Engineer: The target is the leucine-rich repeat containing protein from Hydroidolina, possibly one domain of it. Target sequence: MSIFAGLDDSSGSNIDFSLSLSYQGLNEIPEDVIKKHSKQTTSLDLSYNIFKCLISLRQFDQLHTVILDHNALDEHFCFPGKFPAIKLLSVNGNKIANLSVFVNRMSQDLPNLTFLSMMKNDAAPSYFNGGTKSQNEDYRSYVISHFPKLRNLDGWPILDGEREQAYRLYGKRWKIKKRTASSYT
The starting binder is an antibody Fv with a heavy chain (HC) and a light chain (LC), each numbered sequentially: VH: QVQLVQSGAEVKKPGASVKLSCKASGFSFANSYISWVRQAPGQGLEWMGEISPHSGKTNYAQKFQGRVTITADTSTSTAYMELSSLRSEDTAVYYCARTFVIKFLSLGSQTLRRLSSWGQGTLVTVSS VL: DIQMTQSPSSLSASVGDKVTITCHASQGIRKLLAWYQQKPGKAPKPLIYAARFLKSGVPSRFSGGGSGADYTLTISSLQPEDFATYYCQQSASSLLTFGQGTKVEIK

The predicted pose of the binder on its target:
């Protein structure tokens, strides 16, 4: 069931406004759409376009949900600033190849993210791209360690024990690496 | 600079078929929607149908169901419309147009379609 | 099918006049309506979407309004380049339909 809301609520009692521009061949959002809709849009579907950067989102200050499935995004894209209200990001079927670059940038841009889907990217080993169960588990732990409020990854719930293990594995690993580099220099 | 360039004028006899082409440039044809619209001399616009080139899925106006076939070739960025069993009242200018789709998702779900960029038109004359 | 009826079918006006064109749908269409301008020998071009929103580059003298089944296109001060035929189009159904057109002629 879609999480988007209707256009014609003239009463303003529910302002959950969902907009889809899927299958438009876009690399940016048209200015007339931004001018008319950006300030009330809470859920934005840009799937099946050719986006490489998100500068068009700078005027969308009410976003909670962003769908960018099947675009041309690599690991170097970023949001035009911090979006602490975004709870859901979907980037399935893009060209994200370097997990650490992507995760470090997105956790800074989207500090309160609760749902992430990035299936069918080289950075996300799974059944869909020939990844092993062990590779998927390592990938999940790494992602979980960077998103403190994440509750769902690739459609599967994150359990409290899973989060505790992710923090232990990657929080301690980071601290150990930083301390070691300091000692030598 | 979105462009839709259509094939040239055609003269056909009643009962024949015609297949028109529409070559797209300046946008991602595969990730788009293409509509066909016709206009008889001195008359208004008549939407015939659309195609999603990525999936090949089509949607036809009831009036043309069974006579119209819309196809797409993503390797050449070209849409096609074939109209069969031609009659004199099929004499018209036939346009292709890129369809800009805005979906407003709610309890009742709403979709706005706007025919944003149009080809130059192709005259088809059906005469005995 | 949702039938769209425009009125008037034609009108004569002078430069500077206010022109109003109406479009009636056979049922409510929830503001899912666009307006197009067509000049002789040319393809139509979009003016307005969702009943009231101007497409980029369309002069502000054009405006749209209405709700339910009844919609309007207004040109507040007609210019020489506005002499054309205007069409409404609904998308409330998956089967798109146009109004029959309103020809705006110079007097």
């Amino acid at each position: 069931m879609s999480i988007f809301a209707g256009l014609d609520d003239s009463s303003g009692s529910n302002i959950d406004f969902s907009l889809s521009l899927s299958y438009q061949g876009l690399n940016e959002i048209p200015e007339d759409v931004i001018k008319k809709h950006s300030k009330q849009t809470t859920s934005l579907d840009l799937s099946y376009n050719i986006f490489k950067c998100l500068i068009s989102l700078r005027q969308f200050d009410q976003l909670h949900t962003v769908i960018l499935d099947h675009n041309a995004l690599d690991e170097h894209f970023c949001f035009p600033g911090k979006f602490p209200a975004i709870k859901l990001l979907s980037v399935n079927g893009n060209k994200i190849a370097n997990l650490s670059v992507f995760v470090n940038r997105m956790s800074q841009d989207l500090p309160n993210l609760t749902f992430l889907s990035m299936m069918k990217n080289d950075a996300a080993p799974s059944y869909f791209n020939g990844g092993t169960k062990s590779q998927n588990e390592d990938y999940r732990s790494y992602v979980i360690s960077h998103f403190p409020k994440l509750r769902n990854l690739d459609g599967w719930p994150i359990l409290d024990g899973e989060r505790e293990q992710a923090y232990r594995l990657y929080g301690k690993r980071w601290k150990i690496k930083k301390r070691t580099a300091s000692s030598y220099t | 600079q979105v462009q839709l360039v259509q094939s040239g004028a055609e003269v056909k006899k009643p009962g024949a078929s015609v297949k028109l082409s529409c070559k797209a440039s300046g946008f991602s044809f595969a990730n788009s929607y293409i509509s066909w619209v016709r206009q008889a001399p001195g008359q208004g616009l008549e939407w015939m149908g659309e195609i999603s080139p990525h999936s090949g899925k089509t949607n036809y106006a009831q009036k043309f169901q069974g006579r119209v076939t819309i196809t797409a070739d993503t390797s050449t960025s070209t849409a096609y419309m074939e109209l069969s069993s031609l009659r004199s009242e099929d004499t018209a200018v036939y346009y292709c147009a890129r369809t800009f789709v805005i979906k407003f998702l709610s309890l009742g779900s709403q979709t706005l379609r706007r025919l944003s960029s149009w080809g130059q038109g192709t005259l088809v004359t059906v005469s005995s | 099918d949702i039938q769209m009826t425009q009125s008037p079918s034609s009108l004569s006006a002078s430069v500077g006049d206010k022109v109003t064109i109406t479009c009636h749908a056979s049922q409510g269409i929830r503001k899912l309506l666009a307006w197009y301008q067509q000049k002789p020998g040319k393809a139509p071009k979009p003016l307005i979407y969702a009943a009231r929103f101007l497409k980029s580059g369309v002069p502000s003298r054009f405006s749209g309004g209405g709700s339910g089944a009844d919609y309007t296109l207004t040109i507040s001060s007609l210019q020489p380049e506005d002499f054309a035929t205007y069409y409404c189009q609904q998308s409330a159904s998956s089967l798109l339909t146009f109004g029959q057109g309103t020809k705006v002629e110079i007097k």
Structures and outcomes alike are computed from modeled complexes of the two partners, not measured.

Engineer: The first step is HC F104M, in CDR-H3. What does Phe104 touch beforehand, and how does predicted affinity change?

Analyst: The starting complex is not modeled confidently, so no contacts can be assigned to Phe104. Predicted affinity rises by a large margin, and Met104 becomes part of the template. It now rests against the target's Phe4 and Phe17. A likely reason is that methionine's flexible, greasy side chain suits these aromatic neighbors.

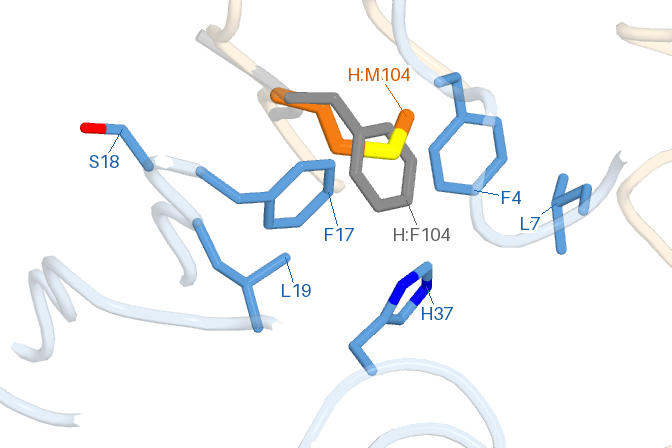
Close-up of HC F104M, with the old side chain in gray, the new one in orange and the target's Phe4, Leu7, Phe17, Ser18, Leu19 and His37 in blue. Each close-up shows one of several predicted models, with close polar atoms joined by dashes; only those that persist from model to model count as bonds in the text.

Engineer: Next is HC L107F, further along CDR-H3. Leu107 makes only slight contact with the target's Ile3. After this substitution, does predicted binding go down?

Analyst: No, it stays level, so the template keeps Leu107. Phe107 has no lasting contact with the target. Elsewhere, HC Met104 gains contact with the target's His37, while HC Phe100 loses its contacts with Pro30 and Val33. The larger aromatic ring probably finds no useful surface here.

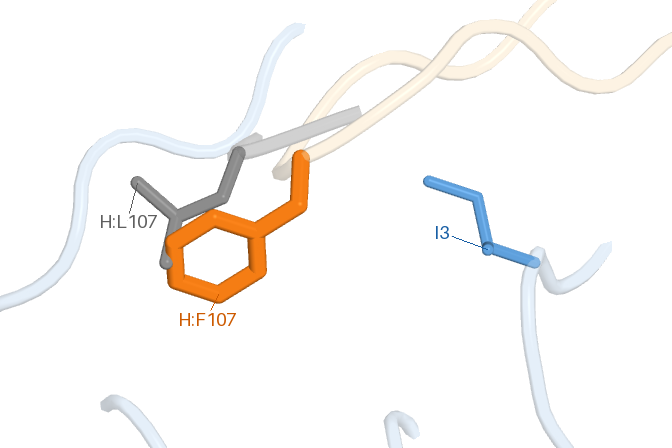
Close-up of HC L107F with the target's Ile3.

Engineer: Now two substitutions together, HC V101I + LC K55L. Val101, in CDR-H3, uses its backbone to hydrogen-bond the target's Gln24. Lys55, in CDR-L2, lightly grazes the target's Asp32. Does the variant retain, exceed or fall short of the template's predicted binding?

Analyst: It exceeds it, and both substitutions are carried forward. Ile101 keeps the backbone bond to Gln24, Leu55 still only grazes Asp32, and HC Ser28 now touches the target's Gly25. Isoleucine's extra bulk may help, but the two substitutions arrive together, so neither can be credited alone.

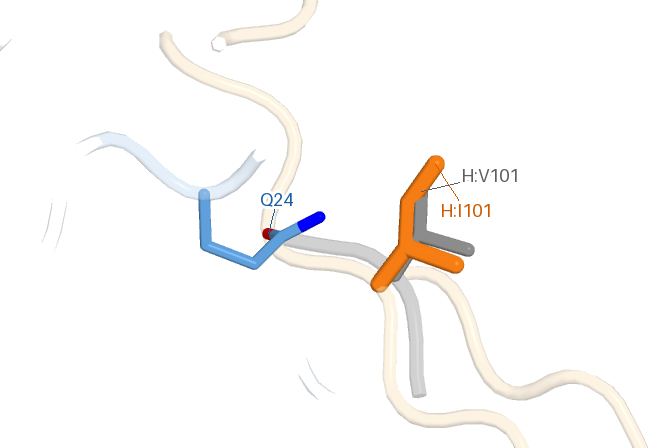
Close-up of HC V101I with the target's Gln24.

Engineer: The next step is HC F100Y. In CDR-H3, Phe100 sits against the target's Leu21, Gln24, Leu26, Pro30 and Val33. Is the predicted label gain, loss or neutral?

Analyst: Loss, and a large one. The template keeps Phe100. The model no longer places Tyr100 with confidence, so its contacts can't be read. Tyrosine is phenylalanine plus a hydroxyl, and that polar group is probably unwelcome among mostly greasy neighbors.

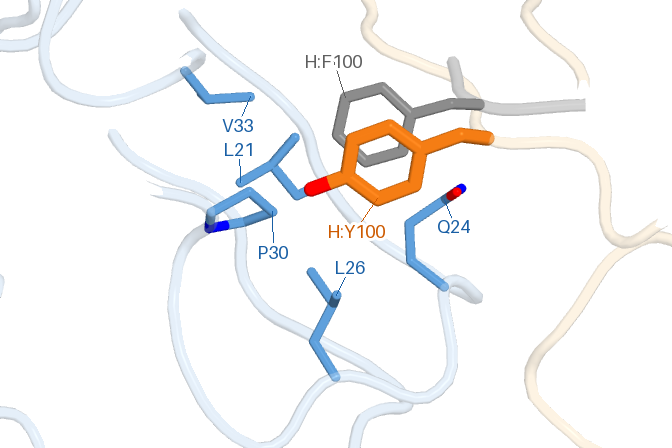
Close-up of HC F100Y with the target's Leu21, Gln24, Leu26, Pro30 and Val33.

Engineer: HC K103Y stays in the same loop. Lys103 pairs backbone to backbone with the target's Ser20, which lies in a strand. What happens to predicted affinity?

Analyst: It falls sharply, and Lys103 stays in the template. Tyr103 has no reliable placement in the model, so the pairing with Ser20 can't be confirmed. The substitution removes lysine's positive charge, which may matter, although the template's listed contacts show no role for that side chain.

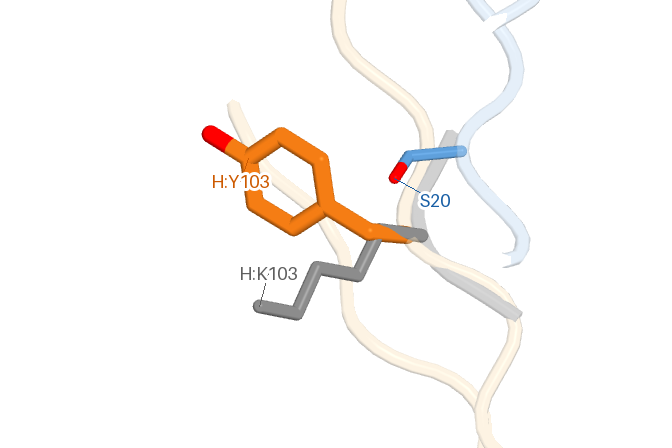
Close-up of HC K103Y with the target's Ser20.

Engineer: Back to position 107 with HC L107I. In the current template, Leu107 leans on the target's Ile15. Does predicted binding go down this time?

Analyst: No, it holds steady again, and the template is unchanged. Ile107 has no lasting contact with the target, and HC Ser106 loses its contact with Phe17. Leucine and isoleucine are equally greasy and similar in size, so a small effect is plausible.

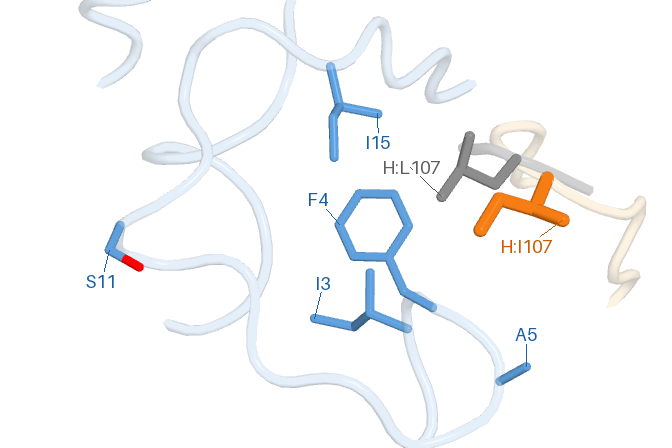
Close-up of HC L107I with the target's Ile3, Phe4, Ala5, Ser11 and Ile15.

Engineer: HC S109G comes next, late in CDR-H3. Ser109 has no steady contact with the target. Does the variant retain, exceed or fall short of the template's predicted binding?

Analyst: It falls short, so Ser109 stays. Gly109 has no steady contact either, and the contacts don't explain the loss. Glycine is more flexible than serine, so the loop may hold its shape less well.

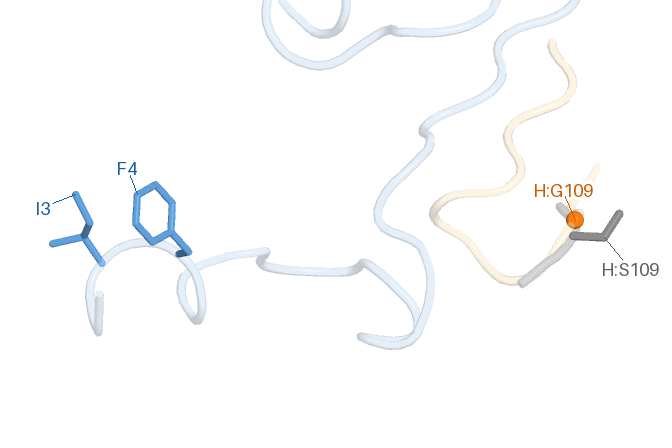
Close-up of HC S109G with the target's Ile3 and Phe4.

Engineer: Another pair: HC K103T + LC Y49R. Lys103 still pairs through its backbone with the target's Ser20. Tyr49, a framework residue just before CDR-L2, lies against the target's Asp32 and hydrogen-bonds its His37. Gain, loss or neutral?

Analyst: A large predicted loss, and neither substitution is kept. Neither Thr103 nor Arg49 is placed confidently. K103Y alone also does very badly, and threonine likewise lacks lysine's charge, so position 103 may account for much of this. Arg49 gives up an aromatic ring that touches the target, but its share can't be separated.

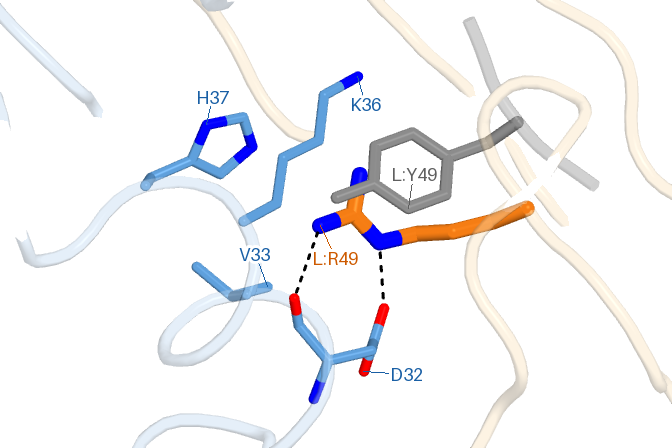
Close-up of LC Y49R with the target's Asp32, Val33, Lys36 and His37.

Engineer: HC L105K puts a charge into CDR-H3. Leu105 pairs backbone to backbone with the target's Ser18. How does predicted affinity change?

Analyst: It rises, and Lys105 joins the template. The backbone pairing with Ser18 remains, while HC Ser106 loses its contact with the target's Phe17. No new contact explains the gain. One possibility is that this side chain faces water, where a charged lysine is more at ease than a greasy leucine.

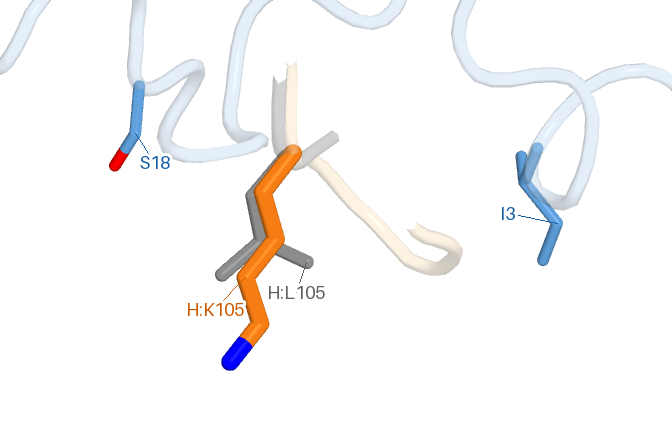
Close-up of HC L105K with the target's Ile3 and Ser18.

Engineer: The next step is HC F100H + HC K105Y. Phe100 sits against the target's Gln24, Leu26, Pro30 and Val33, and Lys105 pairs with Ser18 through its backbone. Does predicted binding go down?

Analyst: Yes, a long way, and the template keeps both residues. His100 makes only faint contact with Gln24, Leu26 and Pro30. Tyr105 keeps the backbone pairing and also touches Ser18, while HC Ser28 reaches the target's Ile50. Histidine is more polar than phenylalanine, which probably suits this greasy patch poorly, as with F100Y. The part played by K105Y remains unknown.

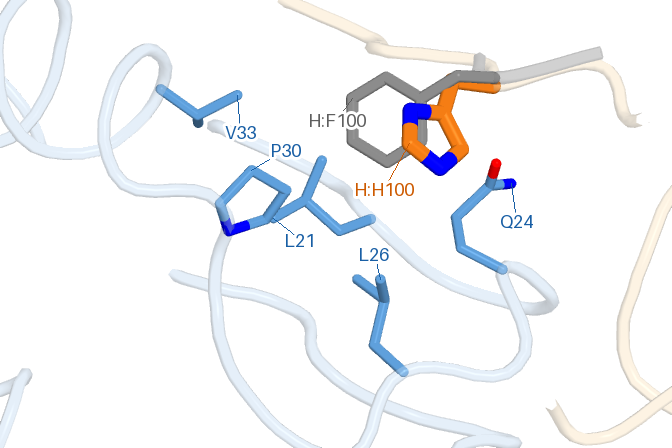
Close-up of HC F100H with the target's Leu21, Gln24, Leu26, Pro30 and Val33.

Engineer: HC I101V puts valine back at position 101. Ile101 hydrogen-bonds the target's Gln24 through its backbone. Does the variant retain, exceed or fall short of the template's predicted binding?

Analyst: It falls short, and Ile101 stays. Val101 keeps the same backbone bond, but LC Tyr49 loses a hydrogen bond to the backbone of the target's Asp32. Valine is slightly smaller, so it may fill its surroundings less well. Here position 101 is tested alone, which supports isoleucine.

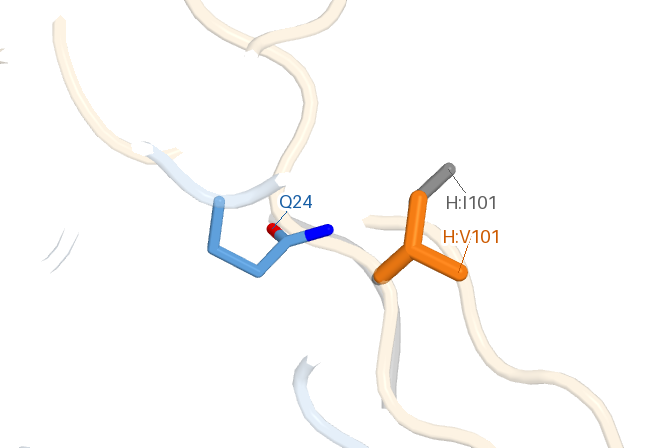
Close-up of HC I101V with the target's Gln24.

Engineer: Now HC N31L + HC Q110L. Asn31, in CDR-H1, touches the target's Tyr23 and Tyr48 and pairs through its backbone with Gln24 and Gly25. Gln110, in CDR-H3, has no steady contact. Gain, loss or neutral?

Analyst: A predicted gain, and both leucines enter the template. Leu31 keeps the backbone pairing and the contact with Tyr23, but touches Asn49 instead of Tyr48. Leu110 now meets the target's Ile3 and Phe4, and HC Ser28 reaches Ile50. LC Tyr49 loses its bond to the backbone of Asp32. Greasy leucine suits Ile3 and Phe4, which may help, but the pair isn't separated.

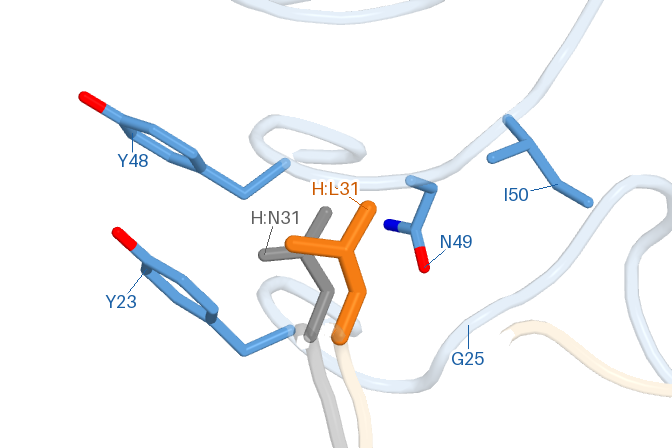
Close-up of HC N31L with the target's Tyr23, Gly25, Tyr48, Asn49 and Ile50.

Engineer: HC L107I returns, joined by LC Y49S. Leu107 now has no steady contact, while Tyr49 lies against the target's Asp32 and hydrogen-bonds His37. What happens to predicted affinity?

Analyst: It falls, and the template stands. Ile107 just reaches Ile3, and Ser49 hydrogen-bonds Asp32. HC Ile102 gains Val33, LC Ala50 gains Lys36 and LC Phe53 gains Lys35, but HC Ser28 loses its pairing with Gly25 and its contacts with Gly25 and Ile50. L107I alone is neutral on an earlier template, so suspicion falls on losing tyrosine's large ring, without proof.

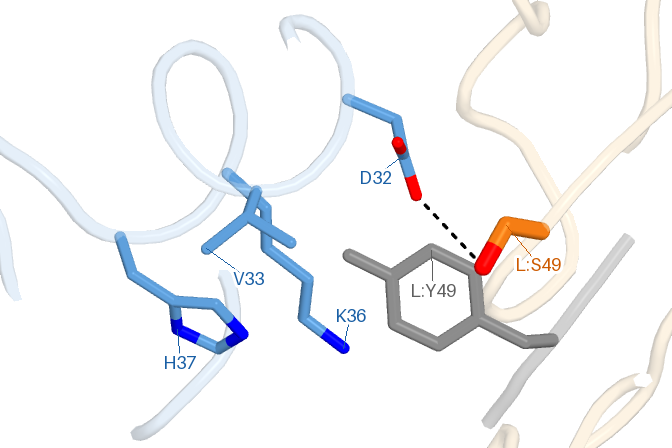
Close-up of LC Y49S with the target's Asp32, Val33, Lys36 and His37.

Engineer: The next step is LC L55E, in CDR-L2. Leu55 only grazes the target's Asp32. Does predicted binding go down?

Analyst: Yes, it goes down, and Leu55 stays. Glu55 places a negative charge close to Asp32, which is also negative, so repulsion is the likely reason. HC Tyr33 also loses its contact with the target's Tyr23.

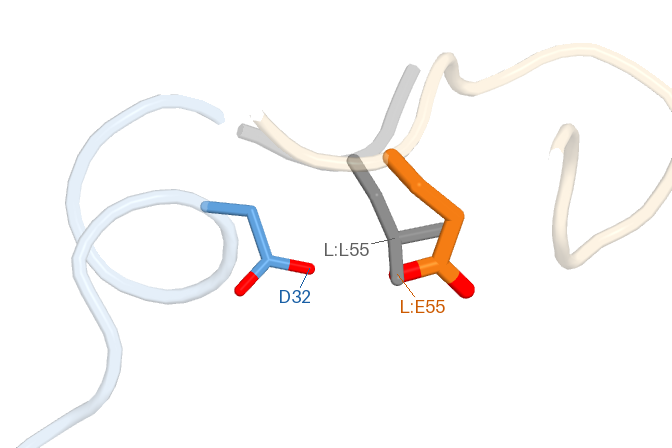
Close-up of LC L55E with the target's Asp32.

Engineer: That is the last step. Which design is the overall best?

Analyst: The template from N31L + Q110L. It carries HC N31L, V101I, F104M, L105K and Q110L, plus LC K55L. It is predicted to bind far better than the start, and its interface is modeled with confidence. Final design: VH: QVQLVQSGAEVKKPGASVKLSCKASGFSFALSYISWVRQAPGQGLEWMGEISPHSGKTNYAQKFQGRVTITADTSTSTAYMELSSLRSEDTAVYYCARTFIIKMKSLGSLTLRRLSSWGQGTLVTVSS VL: DIQMTQSPSSLSASVGDKVTITCHASQGIRKLLAWYQQKPGKAPKPLIYAARFLLSGVPSRFSGGGSGADYTLTISSLQPEDFATYYCQQSASSLLTFGQGTKVEIK

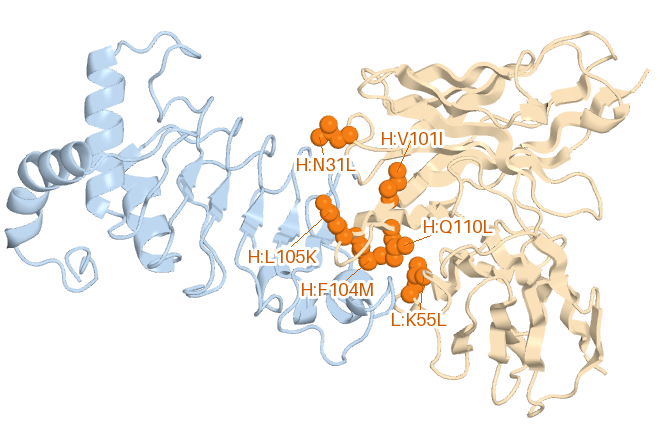
The whole final complex, with the target in pale blue, the binder in pale orange and the side chains that differ from the start as orange spheres.

Engineer: What does this target want from a binder?

Analyst: The predictions favor a CDR-H3 that pairs with the target's strand residues and fills its greasy patches. HC Lys103 and Lys105 pair through their backbones with Ser20 and Ser18, and HC Ile101 does so with Gln24. Side chains still matter at these positions. Lysine is favored at 103, where both replacements do very badly, though one is tested only in a pair. Lysine also beats leucine at 105, and isoleucine beats valine at 101.

Position 100 wants a purely greasy aromatic. Phenylalanine fits among Leu21, Gln24, Leu26, Pro30 and Val33, tyrosine fails there, and histidine fails alongside another substitution. Methionine at 104 suits Leu7 and Phe17. Leucine at 110 meets Ile3 and Phe4, but its benefit is not separated from that of Leu31, which touches Tyr23 and Asn49 in CDR-H1.

Polar and charged groups work best around the greasy center. HC Arg114 forms a salt bridge with Asp32, HC Arg98 bonds the backbone of Gln24, and LC Arg52 bonds that of Leu7. LC Tyr49 appears worth keeping for its contacts with Asp32 and His37, although its replacements are tested only in pairs.

The predictions advise against polar groups at HC 100, negative charge at LC 55 near Asp32, and glycine at HC 109. HC 107 offers little to gain, since phenylalanine and isoleucine each leave predicted binding level when tested alone.